# Nanobody substitutions against a putative pterin-4-alpha-carbinolamine dehydratase

The target is a putative pterin-4-alpha-carbinolamine dehydratase from bacteria.

Target sequence: MSKQAVLLDEAARQSLYSSCPAWTIASDGLVREWRFHSFVEAFGFMTQVALLAERANHHPEWSNVYNRVTIRLTTHDLGGLSSRDAELAQAIDSLSPTT

Starting nanobody, numbered sequentially along the chain: QVQLVESGGGLVQAGGSLRLSCAASGFTVRYYVVGWYRQAPGKQRELVAAIYSDGTTKYGDSVKGRFTISRGNAKNTVYLQMNSLSVEDTAVYYCARRVRVTDASGRVTPEYYWGQGTQVTVSS

The predicted pose of the binder on its target:
């Protein structure tokens, strides 16, 4: 299963600014927003994210309105931002924006 | 839909204080950069204060030490406490949410969602 998550310390949080530059880093999570050309493109992207989330056994809080997708990653049982959130964010960033 | 509603503006004498409120709906303020901006007649809109998702704050040079931005997460509201006001602080004050949005080409650009503004007038 997934490896045990740990809350990020300050050094790890600082490294997120370089490794996850498109994400907004909050005390308890990461947030990123996309705008696609169409609903179909947005939904396709969400399907890819769903596969990554299931593989990681770590699932986002997210919403979709037409061609916009907002993703929030947080670790509820730790009450904050953890290594699991950072890892999933990087996996999501590796998806092609043109699918 | 995203909405930002400013309140608390008005007429105040120099040396006085005001507290502005920015009530947000359609998004959770603690996950975004929310800031106060102002525009005096004939001047460009300028940053007054911003609060970042991690709680870090930033202030314009002319207000540093006099103004404090804060956030009430339970009320989904961002505040600007303005102390030691002077005539130079007279302006329309706007609340804005800034978010970085990735477009379909992969470009990341800022988008701003603005409130309607509230007038602050400082009399001598």
């Amino acid at each position: 299963m997934s490896k045990q998550a740990v809350l990020l310390d300050e050094a790890a949080r600082q490294s997120l600014y370089s490794s996850c530059p498109a994400w907004t880093i909050a005390s308890d999570g990461l947030v990123r927003e996309w705008r696609f050309h169409s609903f179909v493109e947005a939904f396709g992207f969400m399907t890819q994210v769903a596969l990554l989330a299931e593989r990681a056994n770590h699932h986002p809080e997210w919403s979709n309105v037409y061609n916009r997708v907002t993703i929030r990653l947080t670790t509820h049982d730790l009450g904050g931002l953890s290594s699991r959130d950072a890892e999933l964010a990087q996996a999501i960033d590796s998806l092609s924006p043109t699918t | 839909q995203v909405q930002l509603v400013e309140s608390g503006g008005g007429l105040v004498q120099a040396g006085g204080s005001l507290r502005l409120s920015c009530a947000a709906s359609g998004f959770t303020v603690r996950y975004y950069v929310v800031g106060w901006y102002r525009q005096a007649p004939g001047k460009q809109r300028e940053l007054v204060a911003a609060i970042y998702s991690d709680g870090t704050t930033k202030y314009g040079d002319s207000v540093k030490g006099r103004f404090t931005i804060s956030r009430g997460n339970a009320k989904n509201t961002v505040y600007l406490q303005m102390n030691s006001l002077s005539v130079e602080d007279t302006a329309v004050y706007y609340c804005a949410r800034r978010v970085r949005v990735t477009d379909a080409s992969g470009r990341v650009t800022p988008e701003y969602y603005w409130g309607q503004g509230t007038q602050v007038t400082v009399s001598s």

Every structure and outcome described here is a computed prediction, not an experimental measurement.

1. Does S53I, in the binder's CDR2, make the association with the target less stable? Yes, it is predicted to become less stable. The original serine rests against target A26 and hydrogen bonds to the backbone of target I25 and A26. With isoleucine, the design cannot be placed reliably on the target. A bulky, branched side chain may not fit so close to the target's main chain. The starting design remains the baseline.

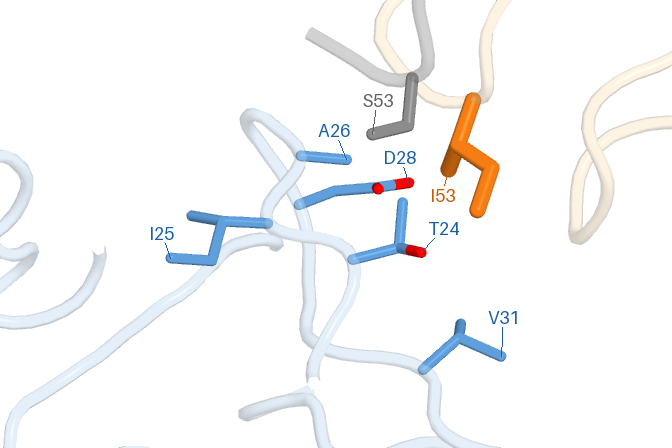
S53I beside target T24, I25, A26, D28 and V31, with the old side chain in gray, the new one in orange and target residues in blue. Throughout, dashed lines are the polar contacts of just the one model drawn; the discussion ignores those that don't recur across predictions.

2. How does Y31Q, in CDR1, alter the way the binder recognises the target? Predicted recognition worsens. Binder Y31 lies against target V31 and R72 and also hydrogen bonds to that arginine, whereas the glutamine design has no dependable binding mode. Glutamine can form hydrogen bonds too, so the likely loss is the broad, rigid surface of the ring. Y31 stays.

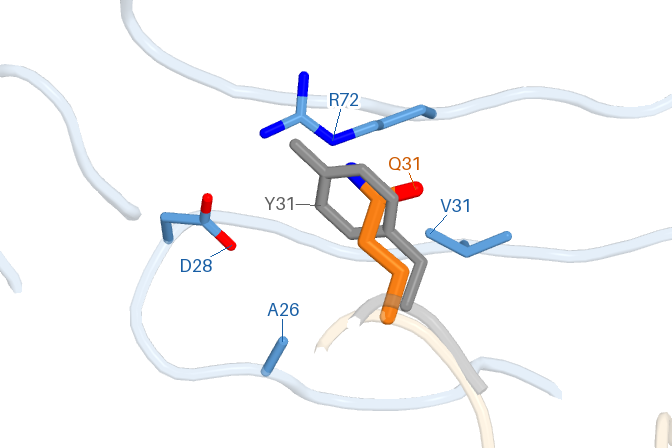
Y31Q with target A26, D28, V31 and R72.

3. Is the design with T102G, in CDR3, a better binder, a worse one or equivalent? A worse binder, by prediction. Binder T102 pairs its backbone with that of target E33 and R35, hydrogen bonds to target R32 and sits against target W34. The glycine design's placement is uncertain. Removing the side chain probably sacrifices its contacts and loosens a segment that needs to line up with a target strand, and the substitution is dropped.

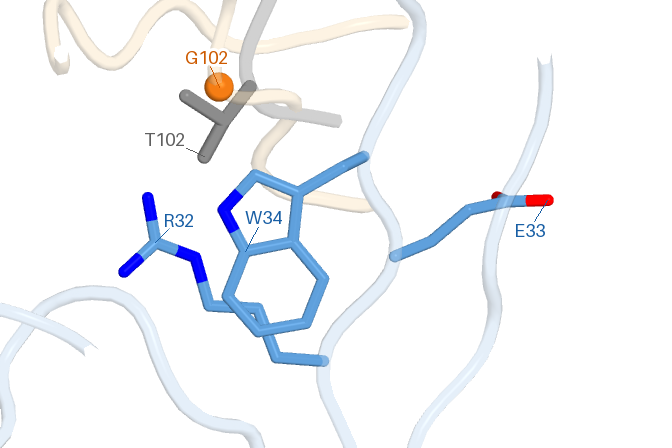
T102G with target R32, E33 and W34.

4. Does Y31W in the binder make the association less stable? No, modelled stability is about the same. Tryptophan keeps the packing against target V31 and R72 and spreads onto target A26, D28 and G29, but the hydrogen bond to R72 disappears. The wider ring may roughly repay the lost bond. With no clear gain, the baseline keeps tyrosine.

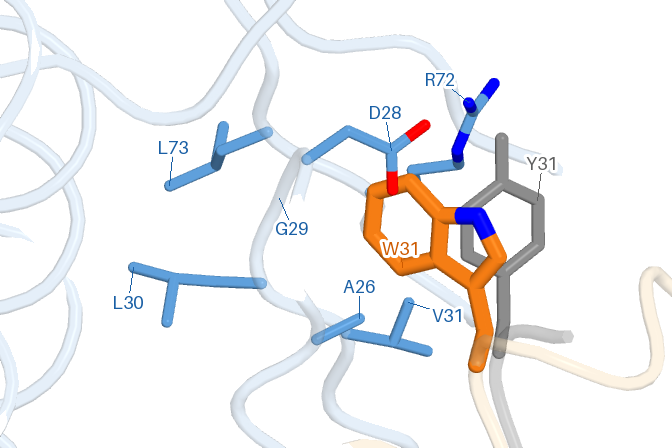
Y31W among target A26, D28, G29, V31 and R72.

5. What does Y31F do to the binder's recognition of the target? Recognition is expected to worsen. Phenylalanine is tyrosine without the hydroxyl, so its side chain cannot hydrogen bond to target R72, and the design finds no convincing position on the target. Taken with glutamine and tryptophan, this suggests that the site needs an aromatic ring plus something more, either a hydroxyl or extra surface. The baseline is unchanged.

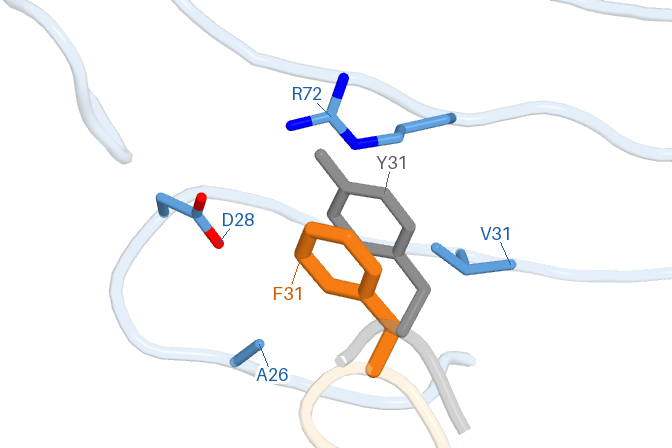
Y31F with target A26, D28, V31 and R72.

6. Does S53W give a better, worse or equivalent binder? The prediction is a worse binder. The largest side chain replaces a serine tucked against the backbone of target I25 and A26, and no trustworthy complex emerges. As with isoleucine, crowding is a plausible cause, although both substitutions also remove serine's hydrogen bonds. Tryptophan is not carried forward.

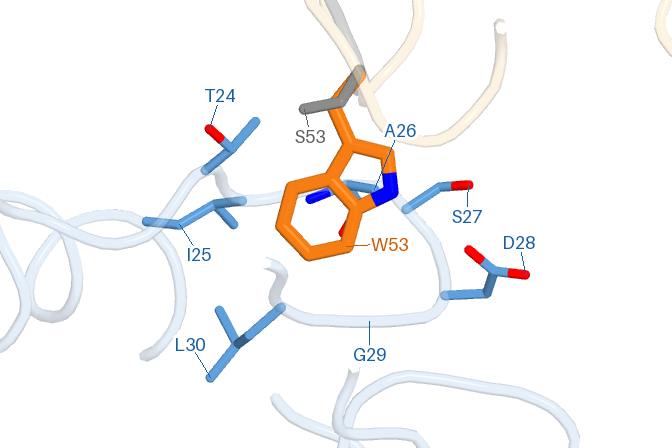
S53W laid onto the earlier design's pose, with target residues T24 through L30.

7. Is the binder's association with the target less stable with S53A? No, it is computed to become more stable. Alanine gives up the hydrogen bonds to the backbone of target I25 and A26 and keeps only the packing against A26. Small size therefore seems to matter more here than the hydroxyl. A polar group must shed water to enter an interface, and its new bonds do not always cover that cost. S53A joins the baseline.

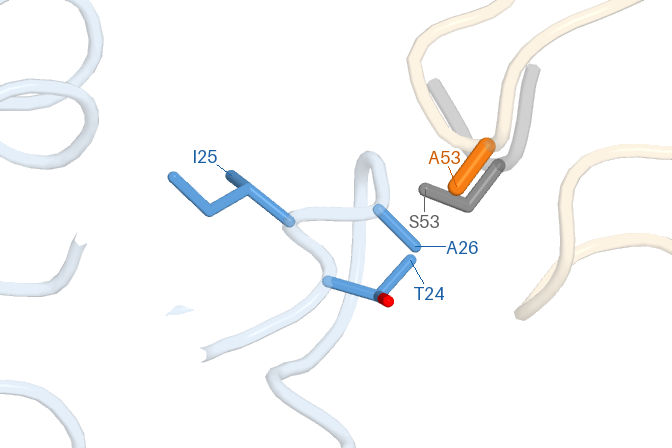
S53A with target T24, I25 and A26.

8. How does Y32K, in CDR1, change the way the binder recognises the target? Modelled recognition worsens sharply. Binder Y32 leans on target V31, the same valine that binder Y31 contacts, while the lysine design has no well-defined placement. A flexible, charged side chain is probably a poor replacement for a ring covering this nonpolar spot. The baseline retains Y32.

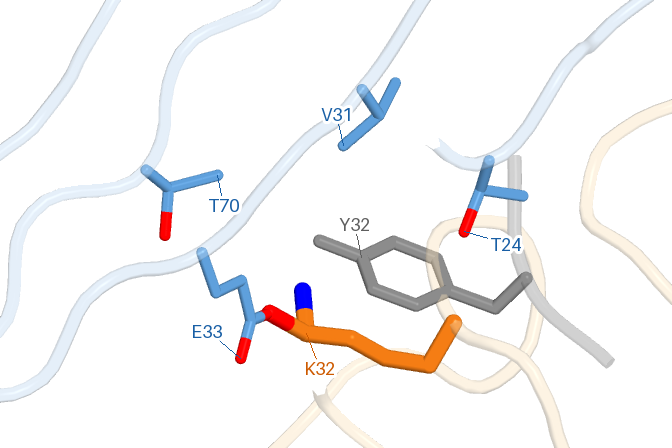
Y32K with target T24, V31, E33 and T70.

9. Is the binder better, worse or equivalent with T102L? It is predicted to be far worse. Leucine might in principle pack against target W34, but it lacks threonine's hydroxyl for bonding to target R32 and needs more room beside the paired backbones. No reliable arrangement is found, which suggests that nonpolar bulk cannot stand in for threonine's compact, polar shape. T102 stays.

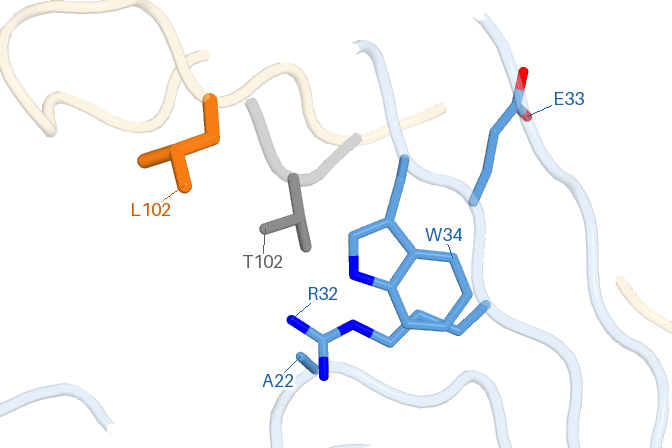
T102L laid onto the earlier design's pose, with target A22, R32, E33 and W34.

10. Does A53Y in the binder destabilise the association? Yes, predicted stability falls steeply. Alanine fits against target A26 with just a methyl group, and swapping it for tyrosine leaves the complex unresolved. Since alanine already does without serine's hydrogen bonds, this comparison points more directly to size as the problem. The baseline keeps A53.

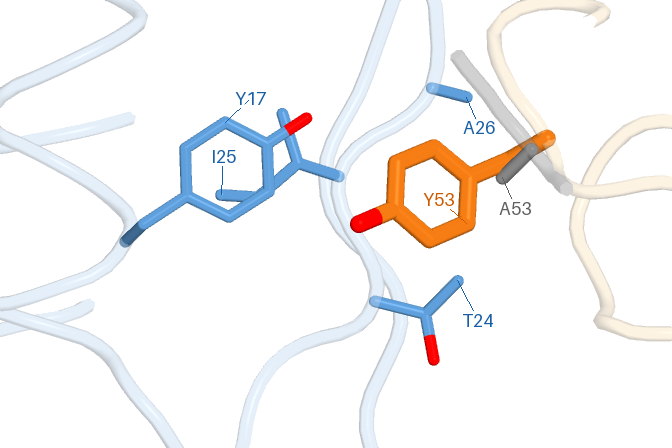
A53Y with target Y17, T24, I25 and A26.

11. How does E111K, in the binder's CDR3, affect recognition of the target? Recognition is computed to be much worse. Binder E111 forms salt bridges with target R35 and R68. Lysine reverses the charge, presumably turning attraction to those arginines into repulsion, and the design no longer settles into a credible position. The substitution is discarded.

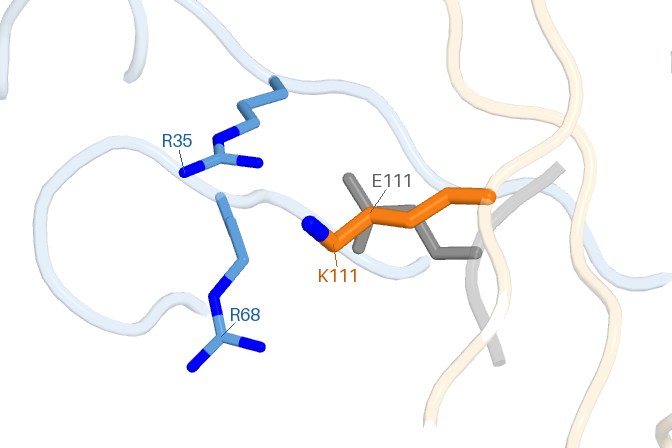
E111K with target R35 and R68.

12. Does R100K, in CDR3, make a better binder, a worse one or an equivalent one? A better binder, according to the prediction. Binder R100 hydrogen bonds to the backbone of target P21, while lysine reaches the backbone of both P21 and W23. Elsewhere, binder Y113 gains a hydrogen bond to target R68. The charge is the same, so the benefit may come from how lysine's smaller tip fits among the backbone carbonyls. R100K is carried forward alongside S53A.

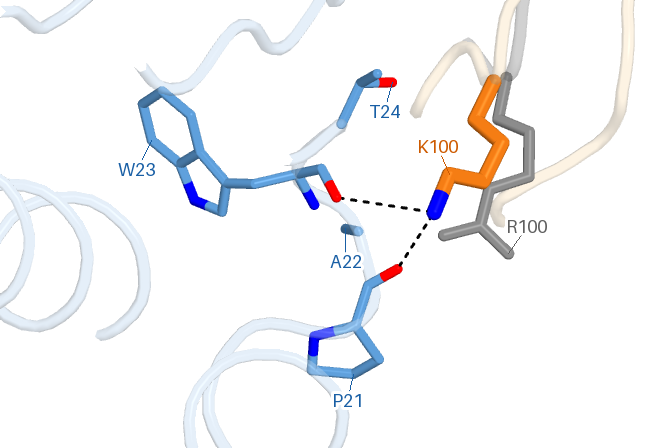
R100K with target P21, A22, W23 and T24.

13. Does T102A make the binder's association with the target less stable? Yes, it is expected to be far less stable. In the baseline, threonine hydrogen bonds to target R32, nestles against R32 and W34, and pairs with the backbone of E33 and R35. Alanine could make the same backbone bonds, yet its design cannot be positioned with confidence. Glycine, leucine and alanine all lack threonine's hydroxyl and its strand-favoring beta branch, and either feature may matter. T102 is retained.

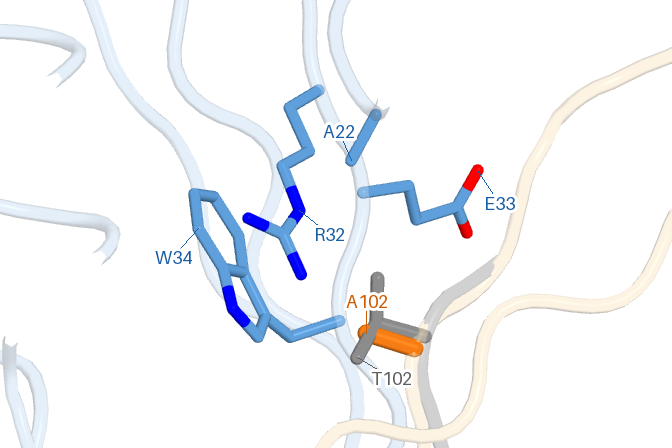
T102A with target A22, R32, E33 and W34.

14. How does R30S, in CDR1, alter the binder's recognition of the target? Predicted recognition improves. Binder R30 makes a salt bridge with target D28 but also sits near the positive charge of target R72. Serine only grazes target A26. Binder Y31 also loses its packing against target A26 and a hydrogen bond to target D28, and binder T102 stops packing against target R32. Relief of charge repulsion may outweigh all these losses. R30S enters the baseline.

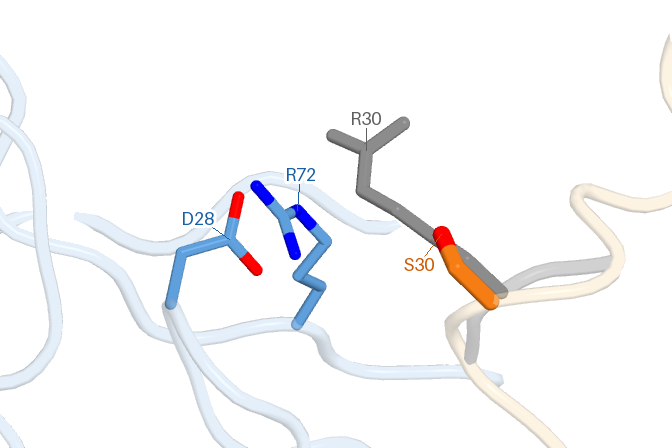
R30S with target D28 and R72.

15. With V33D in CDR1, is the binder better, worse or equivalent? It is modelled as a better binder. Binder V33 has no consistent contact with the target, and aspartate merely brushes target T24, so direct contacts do little to explain the result. However, binder D54 gains a backbone-to-backbone hydrogen bond with target I25, hinting that the substitution helps the neighbouring CDR2 settle. V33D is kept.

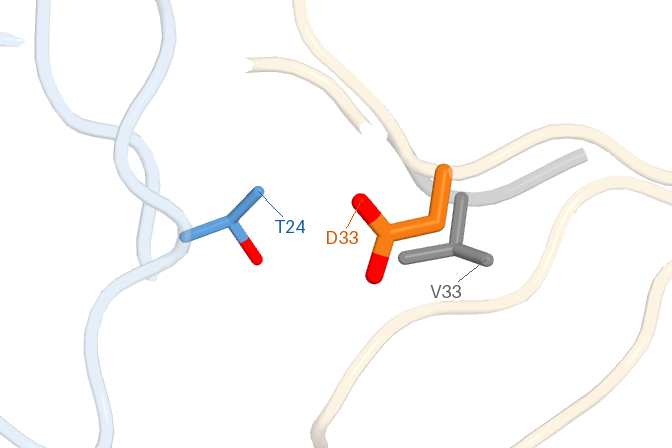
V33D with target T24.

16. Does A53M in the binder make the association less stable? Yes, computed stability drops a long way. Methionine touches target T24 as well as A26. Elsewhere, binder G106 gains a backbone hydrogen bond with target T99, and binder V108 meets target T98. But binder Y32 loses its hydrogen bond to target E33, and binder D54 loses its bonds to target Y17 and the I25 backbone. The longer side chain seems to shift the binder, trading central contacts for less useful ones at the target's tail. Alanine stays.

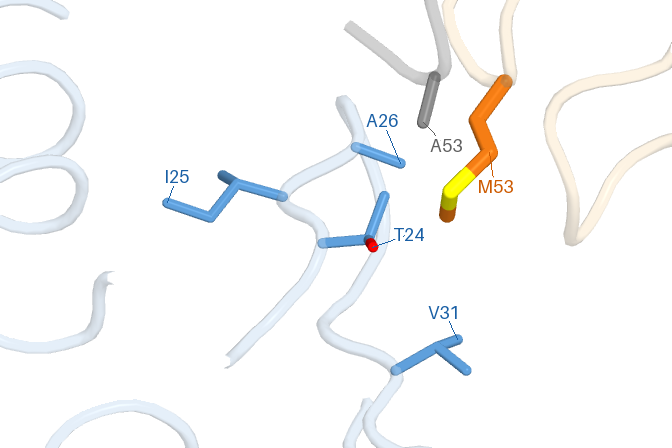
A53M with target T24, I25, A26 and V31.

The best design overall combines R30S, V33D, S53A and R100K. It is predicted to be a far better binder than the starting nanobody, and its interface is modelled with confidence.

Final sequence: QVQLVESGGGLVQAGGSLRLSCAASGFTVSYYDVGWYRQAPGKQRELVAAIYADGTTKYGDSVKGRFTISRGNAKNTVYLQMNSLSVEDTAVYYCARRVKVTDASGRVTPEYYWGQGTQVTVSS

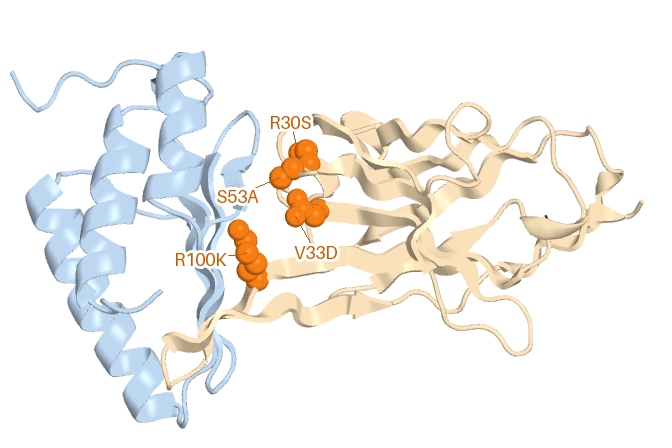
The whole final complex, with the target in pale blue, the binder in pale orange and the side chains that differ from the start as orange spheres.

What does this target want from a binder? The predictions favor a CDR3 that runs along the target strand from R32 to R35, with binder T102 and A104 supplying backbone hydrogen bonds. Threonine is preferred at 102, where it also engages target R32 and W34. Binder V99, V101 and A104 add compact packing across target E33, W34, F36 and H37. Complementary charges flank this pairing: binder R97 meets target E33, and binder E111 meets target R35 and R68. At binder position 100, lysine is favored over arginine for reaching the backbone of target P21 and W23.

In CDR1, the predictions favor aromatic rings over target V31, with tyrosine or tryptophan at binder position 31 and tyrosine at 32. They also prefer serine to arginine at 30 and aspartate to valine at 33, though neither preferred residue makes much direct contact. In CDR2, they favor alanine at 53 against target A26, with binder D54 bonding to target Y17 and the I25 backbone.

The binder changes they disfavor are bulky side chains at 53, glutamine or phenylalanine at 31, lysine at 32 or 111, and glycine, alanine or leucine at 102. A hydrogen bond or salt bridge is not always worth preserving: at binder positions 53 and 30, giving up such contacts improves predicted binding.